# Antibody Fv variants against a bacteriocin immunity protein

The surface covered by this antibody Fv, on a bacteriocin immunity protein from Bacilli, consisted of a loop near the N-terminus and two helical stretches bearing charged, polar and hydrophobic side chains. All structures and binding effects here were computed rather than measured, and may be mistaken.

Target sequence: MRKLNWFSGGTERSDQAETIIHDLLNQLPSELRTAPLQKVLTSYLKELERKDTSVPLILSRMNLDIAKTIRNNKINLTEFQSQKLKELTNLSSIRYGY

Starting design: VH: QVQLQESGPGLVKPSETLSLTCTVSGFSVSSYYLHWVRQAPGKGLEWLGVITNSGSPNYNTPFTSRLTISVDTSKNQFSLKLSSVTAADTAVYYCARMSSSGLSHWGQGTLVTVSS VL: EIVLTQSPDFQSVTPKEKVTITCRASQSIGIDLHWYQQKPDQSPKLLIKHAFVQMSGIPSRFSGSGSGTDFTLTINSLEAEDAATYYCQQTKNSPSTFGQGTKLEIK

Backbone model:
């Protein structure tokens, strides 16, 4: 039954992450500077759907890749984008059962 | 595992109300957006409407006066009622569940024929 | 309402070939475009969500691309079992709408 709880309650960490990534991709401008961030977000959205590895591991790698991509490409984020990325980062640091 | 199953009469007379129930298992009807889609024989897919996980329905424009989508959480079911049917309402009717985005899980479909 | 126009309406194709199906939206829908496969007498099956996210269990030969108004479903090496009708759907605005469908047949 654990495998079939993918959307049970609609509040699982992977569901929340997919929603945040979706909102970011709909709000990111189509520009050369932001294209690398779009690619990273796209890759992790695909990985979250596959569930090849544990969700905490996926989110941990994603947080690091996003931070590196923003820094390396000097991406300027809107307030909305910054808030969404904070929400996404905070998901990777949440521990269940605490 | 996630399953959806449509049920209801396969034959409905013109001017009467078409009534279908979708029985679900593997998830709660109160946790997901739930859709009705139909397909007339030999035609494409037509979106009828959705009911949100909070019970708020939203209907395709031509159906706003005739269509009701509702949820029964105690039976883990949601339903469709389409009033004042005509032959143009003959179609296969599908219930489907939205998973974060597209319609990831569908019922098998049930043919409803509107005929005298 | 947002109109989705698919192209082509119909295509007869040879196995192993690359097939491209397009969907054009009447206004920008971001990435809120999903692709379905429907075989005769079956329910539609979600192949791709969010323009490019392949669903679990879908063969790797299926891929999606695009954003905004122009979207593409690609089958890189067509197999006989891929003969079906393909639909795009937008979920950006209510009412949700489907494209008119693209029927693929095997030569």
């Amino acid at each position: 039954m654990r495998k079939l709880n993918w959307f049970s309650g609609g509040t699982e960490r992977s569901d929340q992450a997919e929603t945040i990534i979706h909102d970011l991709l709909n709000q990111l401008p189509s520009e050369l500077r932001t294209a690398p961030l779009q690619k990273v977000l796209t890759s992790y959205l695909k990985e979250l759907e596959r569930k090849d590895t544990s969700v905490p591991l996926i989110l941990s790698r994603m947080n690091l890749d996003i931070a590196k991509t923003i820094r390396n490409n000097k991406i300027n984020l809107t307030e909305f984008q910054s808030q969404k990325l904070k929400e996404l980062t905070n998901l990777s640091s949440i521990r269940y059962g605490y | 595992q996630v399953q959806l199953q449509e049920s209801g009469p396969g034959l409905v007379k013109p001017s009467e109300t078409l009534s279908l129930t979708c029985t679900v298992s593997g998830f709660s009807v109160s946790s997901y957006y739930l859709h009705w889609v139909r397909q007339a024989p030999g035609k494409g897919l037509e979106w009828l409407g959705v009911i949100t996980n909070s019970g708020s329905p939203n209907y395709n424009t031509p159906f706003t006066s005739r269509l009701t989508i509702s949820v029964d959480t105690s039976k883990n079911q949601f339903s469709l009622k389409l009033s004042s049917v005509t032959a143009a309402d003959t179609a296969v009717y599908y219930c489907a569940r939205m998973s974060s985005s597209g319609l990831s899980h569908w019922g098998q479909g049930t043919l409803v024929t509107v005929s005298s | 309402e947002i109109v989705l126009t698919q192209s082509p309406d119909f295509q007869s194709v040879t196995p192993k070939e690359k097939v491209t199906i397009t969907c054009r939206a009447s206004q920008s829908i971001g990435i809120d475009l999903h692709w379905y496969q429907q075989k005769p007498d079956q329910s539609p099956k979600l192949l791709i969500k969010h323009a490019f996210v392949q669903m679990s269990g879908i063969p790797s030969r299926f891929s999606g691309s695009g954003s905004g108004t122009d979207f593409t479903l690609t089958i890189n090496s067509l197999e006989a079992e891929d003969a079906a009708t393909y639909y795009c759907q937008q979920t950006k605005n209510s009412p949700s709408t489907f494209g008119q469908g693209t029927k693929l047949e095997i030569k």

Numbering runs sequentially along each chain and follows no antibody scheme. Binder residues are marked heavy or light, and all others belong to the target.

## Round 1: heavy Y32F and light I31L

Heavy Y32 had no consistent target contact, while light I31 lay against H22 and L25 and hydrogen-bonded through its backbone to N26. With phenylalanine and leucine in their places, predicted binding was far weaker, and the starting design remained the running best. The variant could not be placed reliably on the target, and neither edit could be blamed alone.

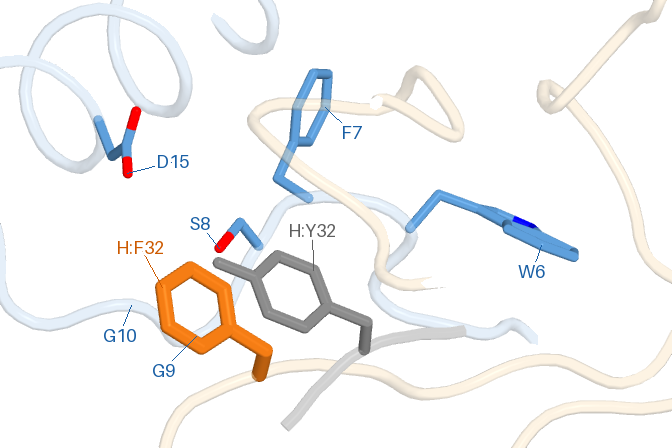
Heavy Y32F is shown with target W6 to G10 and D15, the old side chain in gray, the new in orange and the target's residues in blue. Here and below, any dashes link polar atoms that lie close in one sampled model; a bond that most other predictions lack is treated as absent in the text.

## Round 2: heavy P57T

Threonine replaced heavy P57, a CDR-H2 residue with no settled contact. The modelled interaction got stronger, making this the running best. The threonine only grazed W6, but the pose shifted, bringing heavy Y33 against S8, and heavy H35 and W47 against F7. Removing proline may have freed the backbone and helped these residues meet the target loop.

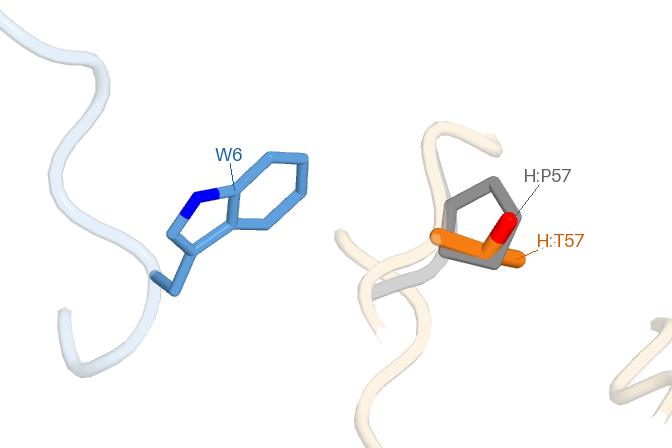
Heavy P57T appears beside target W6, with the old binder laid onto the new pose.

## Round 3: heavy H35Y

Heavy H35, now resting against F7, became tyrosine. The result was a much poorer predicted binder and was dropped. No dependable pose emerged, but the larger ring plausibly crowded the space occupied by F7.

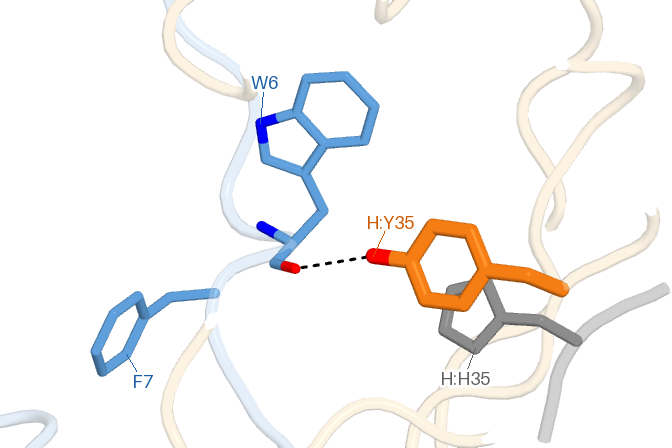
Heavy H35Y is drawn with target W6 and F7.

## Round 4: heavy S101R

Arginine replaced heavy S101 in CDR-H3, which had hydrogen-bonded to the F7 backbone through both side chain and backbone. Predicted binding was stronger, and the edit was carried forward. Arginine kept the backbone bond, added a hydrogen bond to N5 and lay against F7 and H22. Heavy Y33 also gained contacts with N5 and F7, heavy S100 traded its bond to E18 for one to the T19 backbone, and light K49 lost its packing against E49. Arginine's reach probably helped by spanning the target's loop and helix.

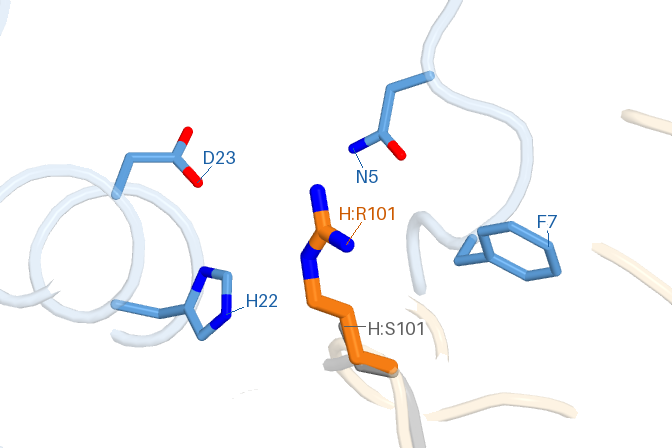
Heavy S101R is shown among target N5, F7, H22 and D23.

## Round 5: heavy S31H and light V53W

Histidine replaced heavy S31, which had skimmed G9, G10 and T11, and tryptophan replaced light V53, which had sat against L45, K46 and E49. The pair was far inferior by the score and was discarded. Its pose was uncertain. Tryptophan may have been too bulky beside the helix, although the heavy edit could also have contributed.

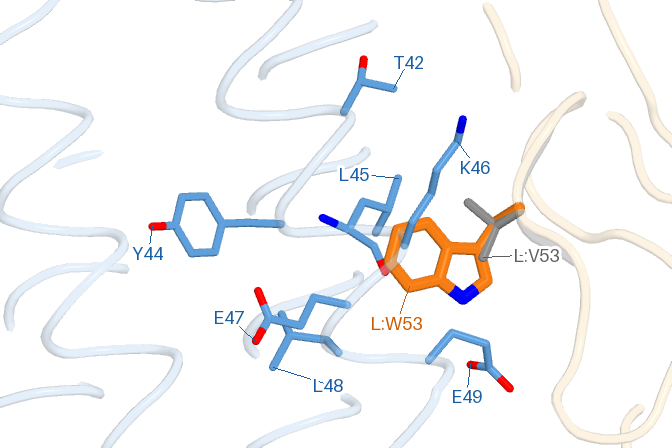
Light V53W is laid onto the earlier pose beside target L45, K46, E49 and their neighbours.

## Round 6: light N93S

Light N93, in marginal contact with F7, was shortened to serine. Predicted binding was essentially unchanged, so the running best stood. Serine touched F7 just as lightly, suggesting that neither side chain contributed much.

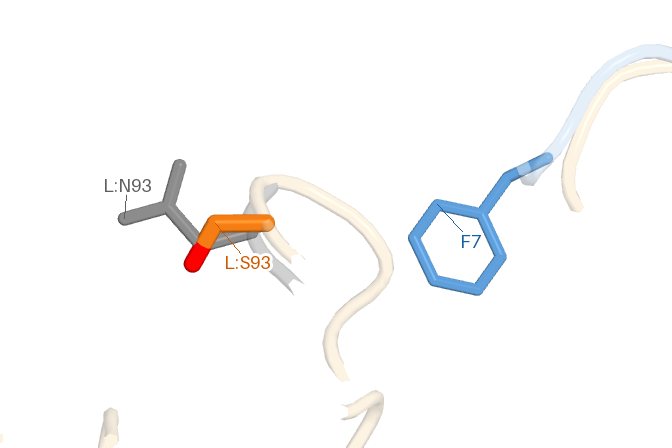
Light N93S appears with target F7.

## Round 7: heavy M98L and light T91S

Heavy M98, packed against F7 and S8, became leucine, and light T91, against F7, became serine. The modelled interaction got weaker, and neither edit was kept. Both new residues retained those partners and heavy Y33 gained G9, but light S94 lost F7. A looser fit around F7 was a possible cause, arising from either edit or both.

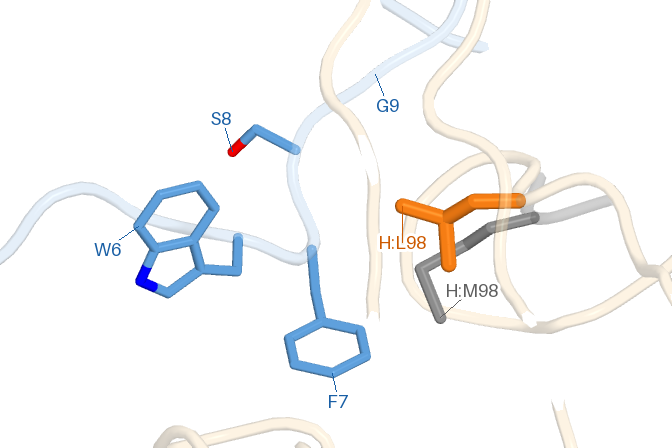
Heavy M98L is shown with target W6, F7, S8 and G9.

## Round 8: heavy S56T and light D32S

Threonine replaced heavy S56, which lay against W6, and serine replaced light D32, which packed against H22 and hydrogen-bonded to it. This better predicted binder became the running best. Heavy T56 stayed on W6, while light S32 hydrogen-bonded to both H22 and N26. An extra methyl beside the tryptophan or a compact hydroxyl group beside the helix could have helped, but their effects were not separated.

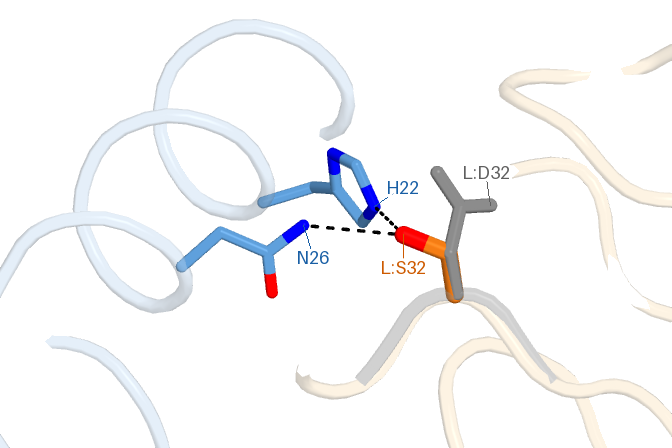
Light D32S is drawn with target H22 and N26.

## Round 9: light H50M and light F52H

In CDR-L2, light H50 had contacted H22 and L45, and light F52 had covered T42, L45 and K46. Changing them to methionine and histidine made predicted binding much weaker, and both were set aside. The model settled on no trustworthy pose. The original rings may have fitted the surface around L45 better, though their individual importance remained unknown.

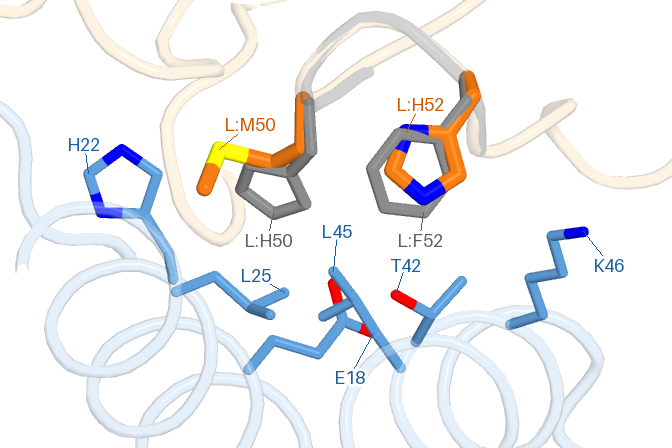
Light H50M and F52H are overlaid on the earlier pose with target residues including H22, T42, L45 and K46.

## Round 10: light G30Y

Tyrosine replaced light G30, which had only brushed N26. The variant was inferior by the score and went no further. Tyrosine packed against N26, and heavy Y32 gained contact with E12, so the contacts did not explain the decline.

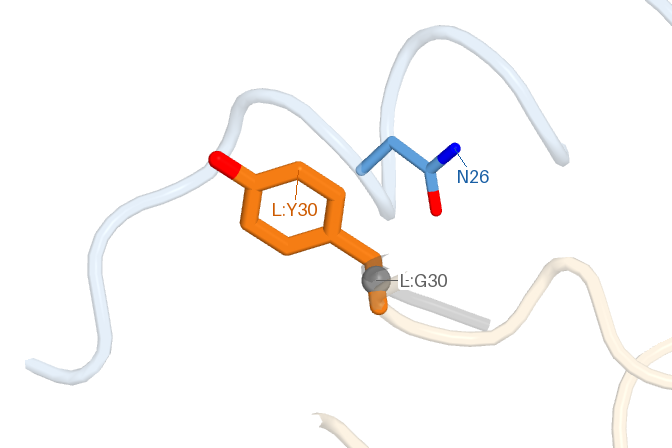
Light G30Y is shown next to target N26.

## Round 11: light S32N

Light S32, hydrogen-bonded to H22 and N26, became asparagine. The modelled interaction got far weaker, so serine stayed. Asparagine bonded only to H22, and heavy R101 lost its bond to N5. The similarly sized aspartate had also lacked the N26 bond just before round 8, suggesting that serine's shorter reach suited this pose.

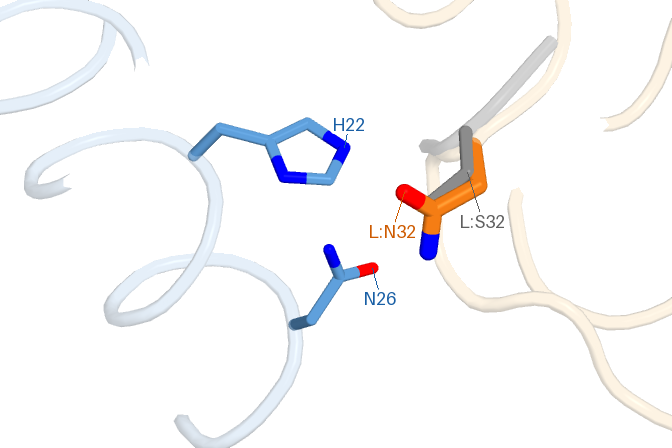
Light S32N appears with target H22 and N26.

## Round 12: heavy M98E

Glutamate replaced heavy M98 where it lay against F7 and S8. The variant was about level by the score, and the running best kept methionine. Glutamate still packed against F7 and hydrogen-bonded to the backbones of S8 and G9. Heavy Y33 gained a bond to S8, and heavy Y32 exchanged G10 for E12. The cost of partly burying a charge may have offset the new bonds.

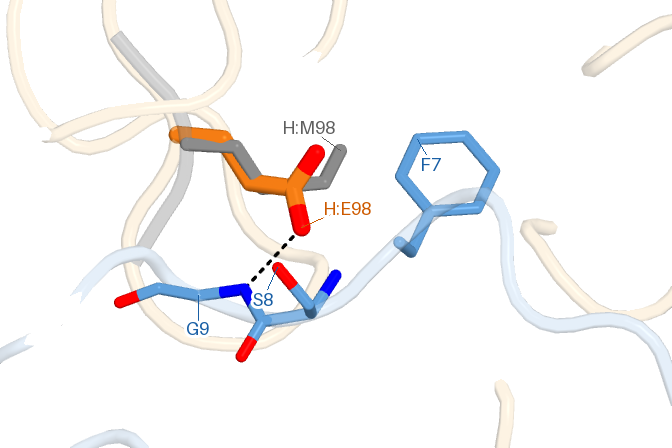
Heavy M98E is drawn beside target F7, S8 and G9.

## Round 13: heavy S100L

Heavy S100, hydrogen-bonded to the backbone and side chain of T19, became leucine. Much weaker predicted binding ruled the edit out. Leucine lay against E18 without the T19 bonds, heavy S99 lost its bond to D15, and heavy R101 lost its backbone bond to F7. A larger side chain lacking the hydroxyl apparently unsettled this stretch of CDR-H3.

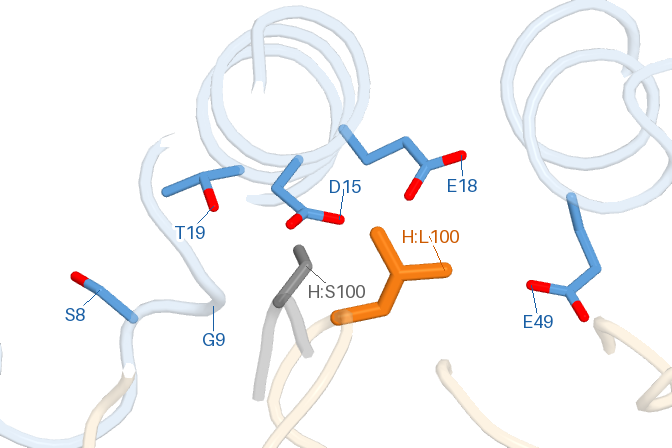
Heavy S100L is shown with target S8, G9, D15, E18, T19 and E49.

## Round 14: heavy S100K

The same T19-bonded serine was changed to lysine. This was a far poorer predicted binder than the running best, which was retained. Lysine contacted S14, D15 and E18 and formed salt bridges with E18 and E49, but the T19 bonds and the backbone bond between heavy R101 and F7 disappeared. Complementary charge seemingly could not replace the fit of a small hydroxyl side chain.

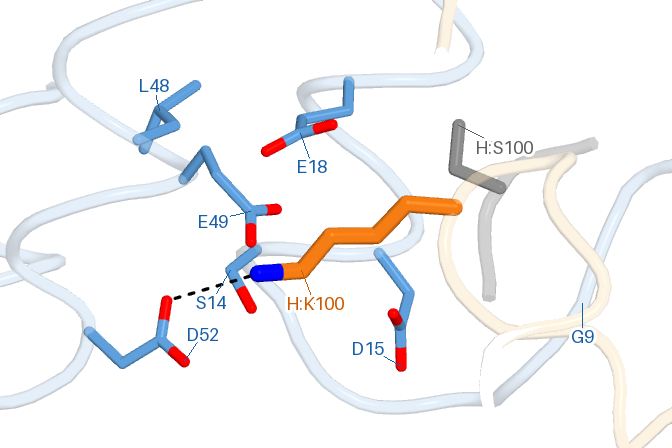
Heavy S100K appears among target residues including S14, D15, E18 and E49.

## Round 15: light V53Q

Glutamine replaced light V53, which had nestled against L45, K46 and E49. The modelled interaction got much weaker, and valine was kept. No reliable pose was obtained. A compact hydrophobic residue probably suited this spot, which would also fit the tryptophan result in round 5.

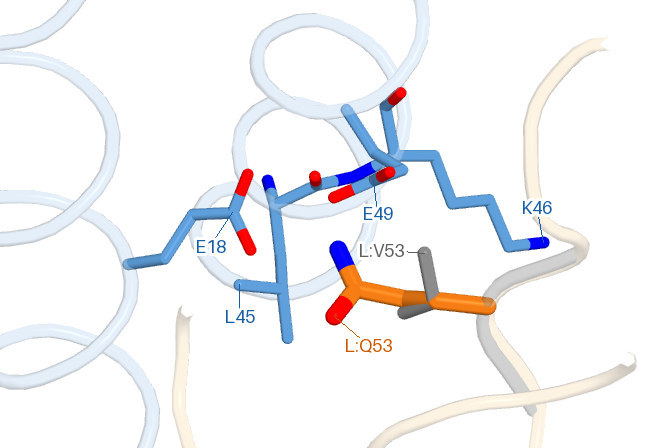
Light V53Q is laid onto the earlier pose with target E18, L45, K46 and E49.

## Round 16: light M55T and light S94V

Light M55, against E49, became threonine, and light S94, against F7, became valine. Predicted binding hardly moved, and neither edit was adopted. Threonine scarcely reached E49, whereas valine contacted both W6 and F7. A loss and a gain may have cancelled, or neither mattered much.

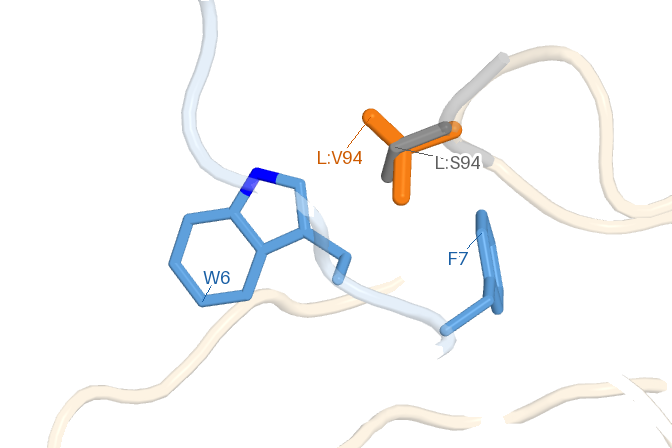
Light S94V is shown with target W6 and F7.

## The design with heavy S56T, P57T and S101R and light D32S

The round 8 variant ranked best overall, with far stronger predicted binding than the starting design and a confidently modelled interface.

Final design: VH: QVQLQESGPGLVKPSETLSLTCTVSGFSVSSYYLHWVRQAPGKGLEWLGVITNSGTTNYNTPFTSRLTISVDTSKNQFSLKLSSVTAADTAVYYCARMSSRGLSHWGQGTLVTVSS VL: EIVLTQSPDFQSVTPKEKVTITCRASQSIGISLHWYQQKPDQSPKLLIKHAFVQMSGIPSRFSGSGSGTDFTLTINSLEAEDAATYYCQQTKNSPSTFGQGTKLEIK

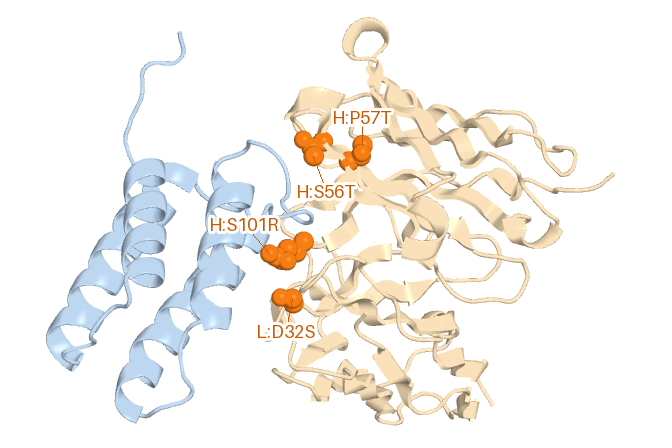
The whole final complex shows the target in pale blue and the binder in pale orange, with side chains that differ from the start as orange spheres.

## What this target wanted from a binder

The predictions favored enclosing the target's aromatic loop residues. Heavy Y33, V50, T52, T56 and N58 surrounded W6, while heavy Y33, H35, W47, M98 and R101 joined light T91, S94 and S96 around F7. Threonine was preferred to proline at heavy 57, and arginine at heavy 101 linked the loop to H22 and, through a final salt bridge, D23. Heavy 98 accepted methionine or glutamate.

Along the helices, they favored small hydroxyl side chains at heavy 100, facing T19, and light 32, facing H22 and N26. Compact, hydrophobic light V53 and the rings of light H50 and F52 covered the L45 patch, with light K49 pairing with E18 and E49.

They disfavored larger replacements for heavy H35 and S100 and light G30, S32 and V53, even where these offered new packing or salt bridges.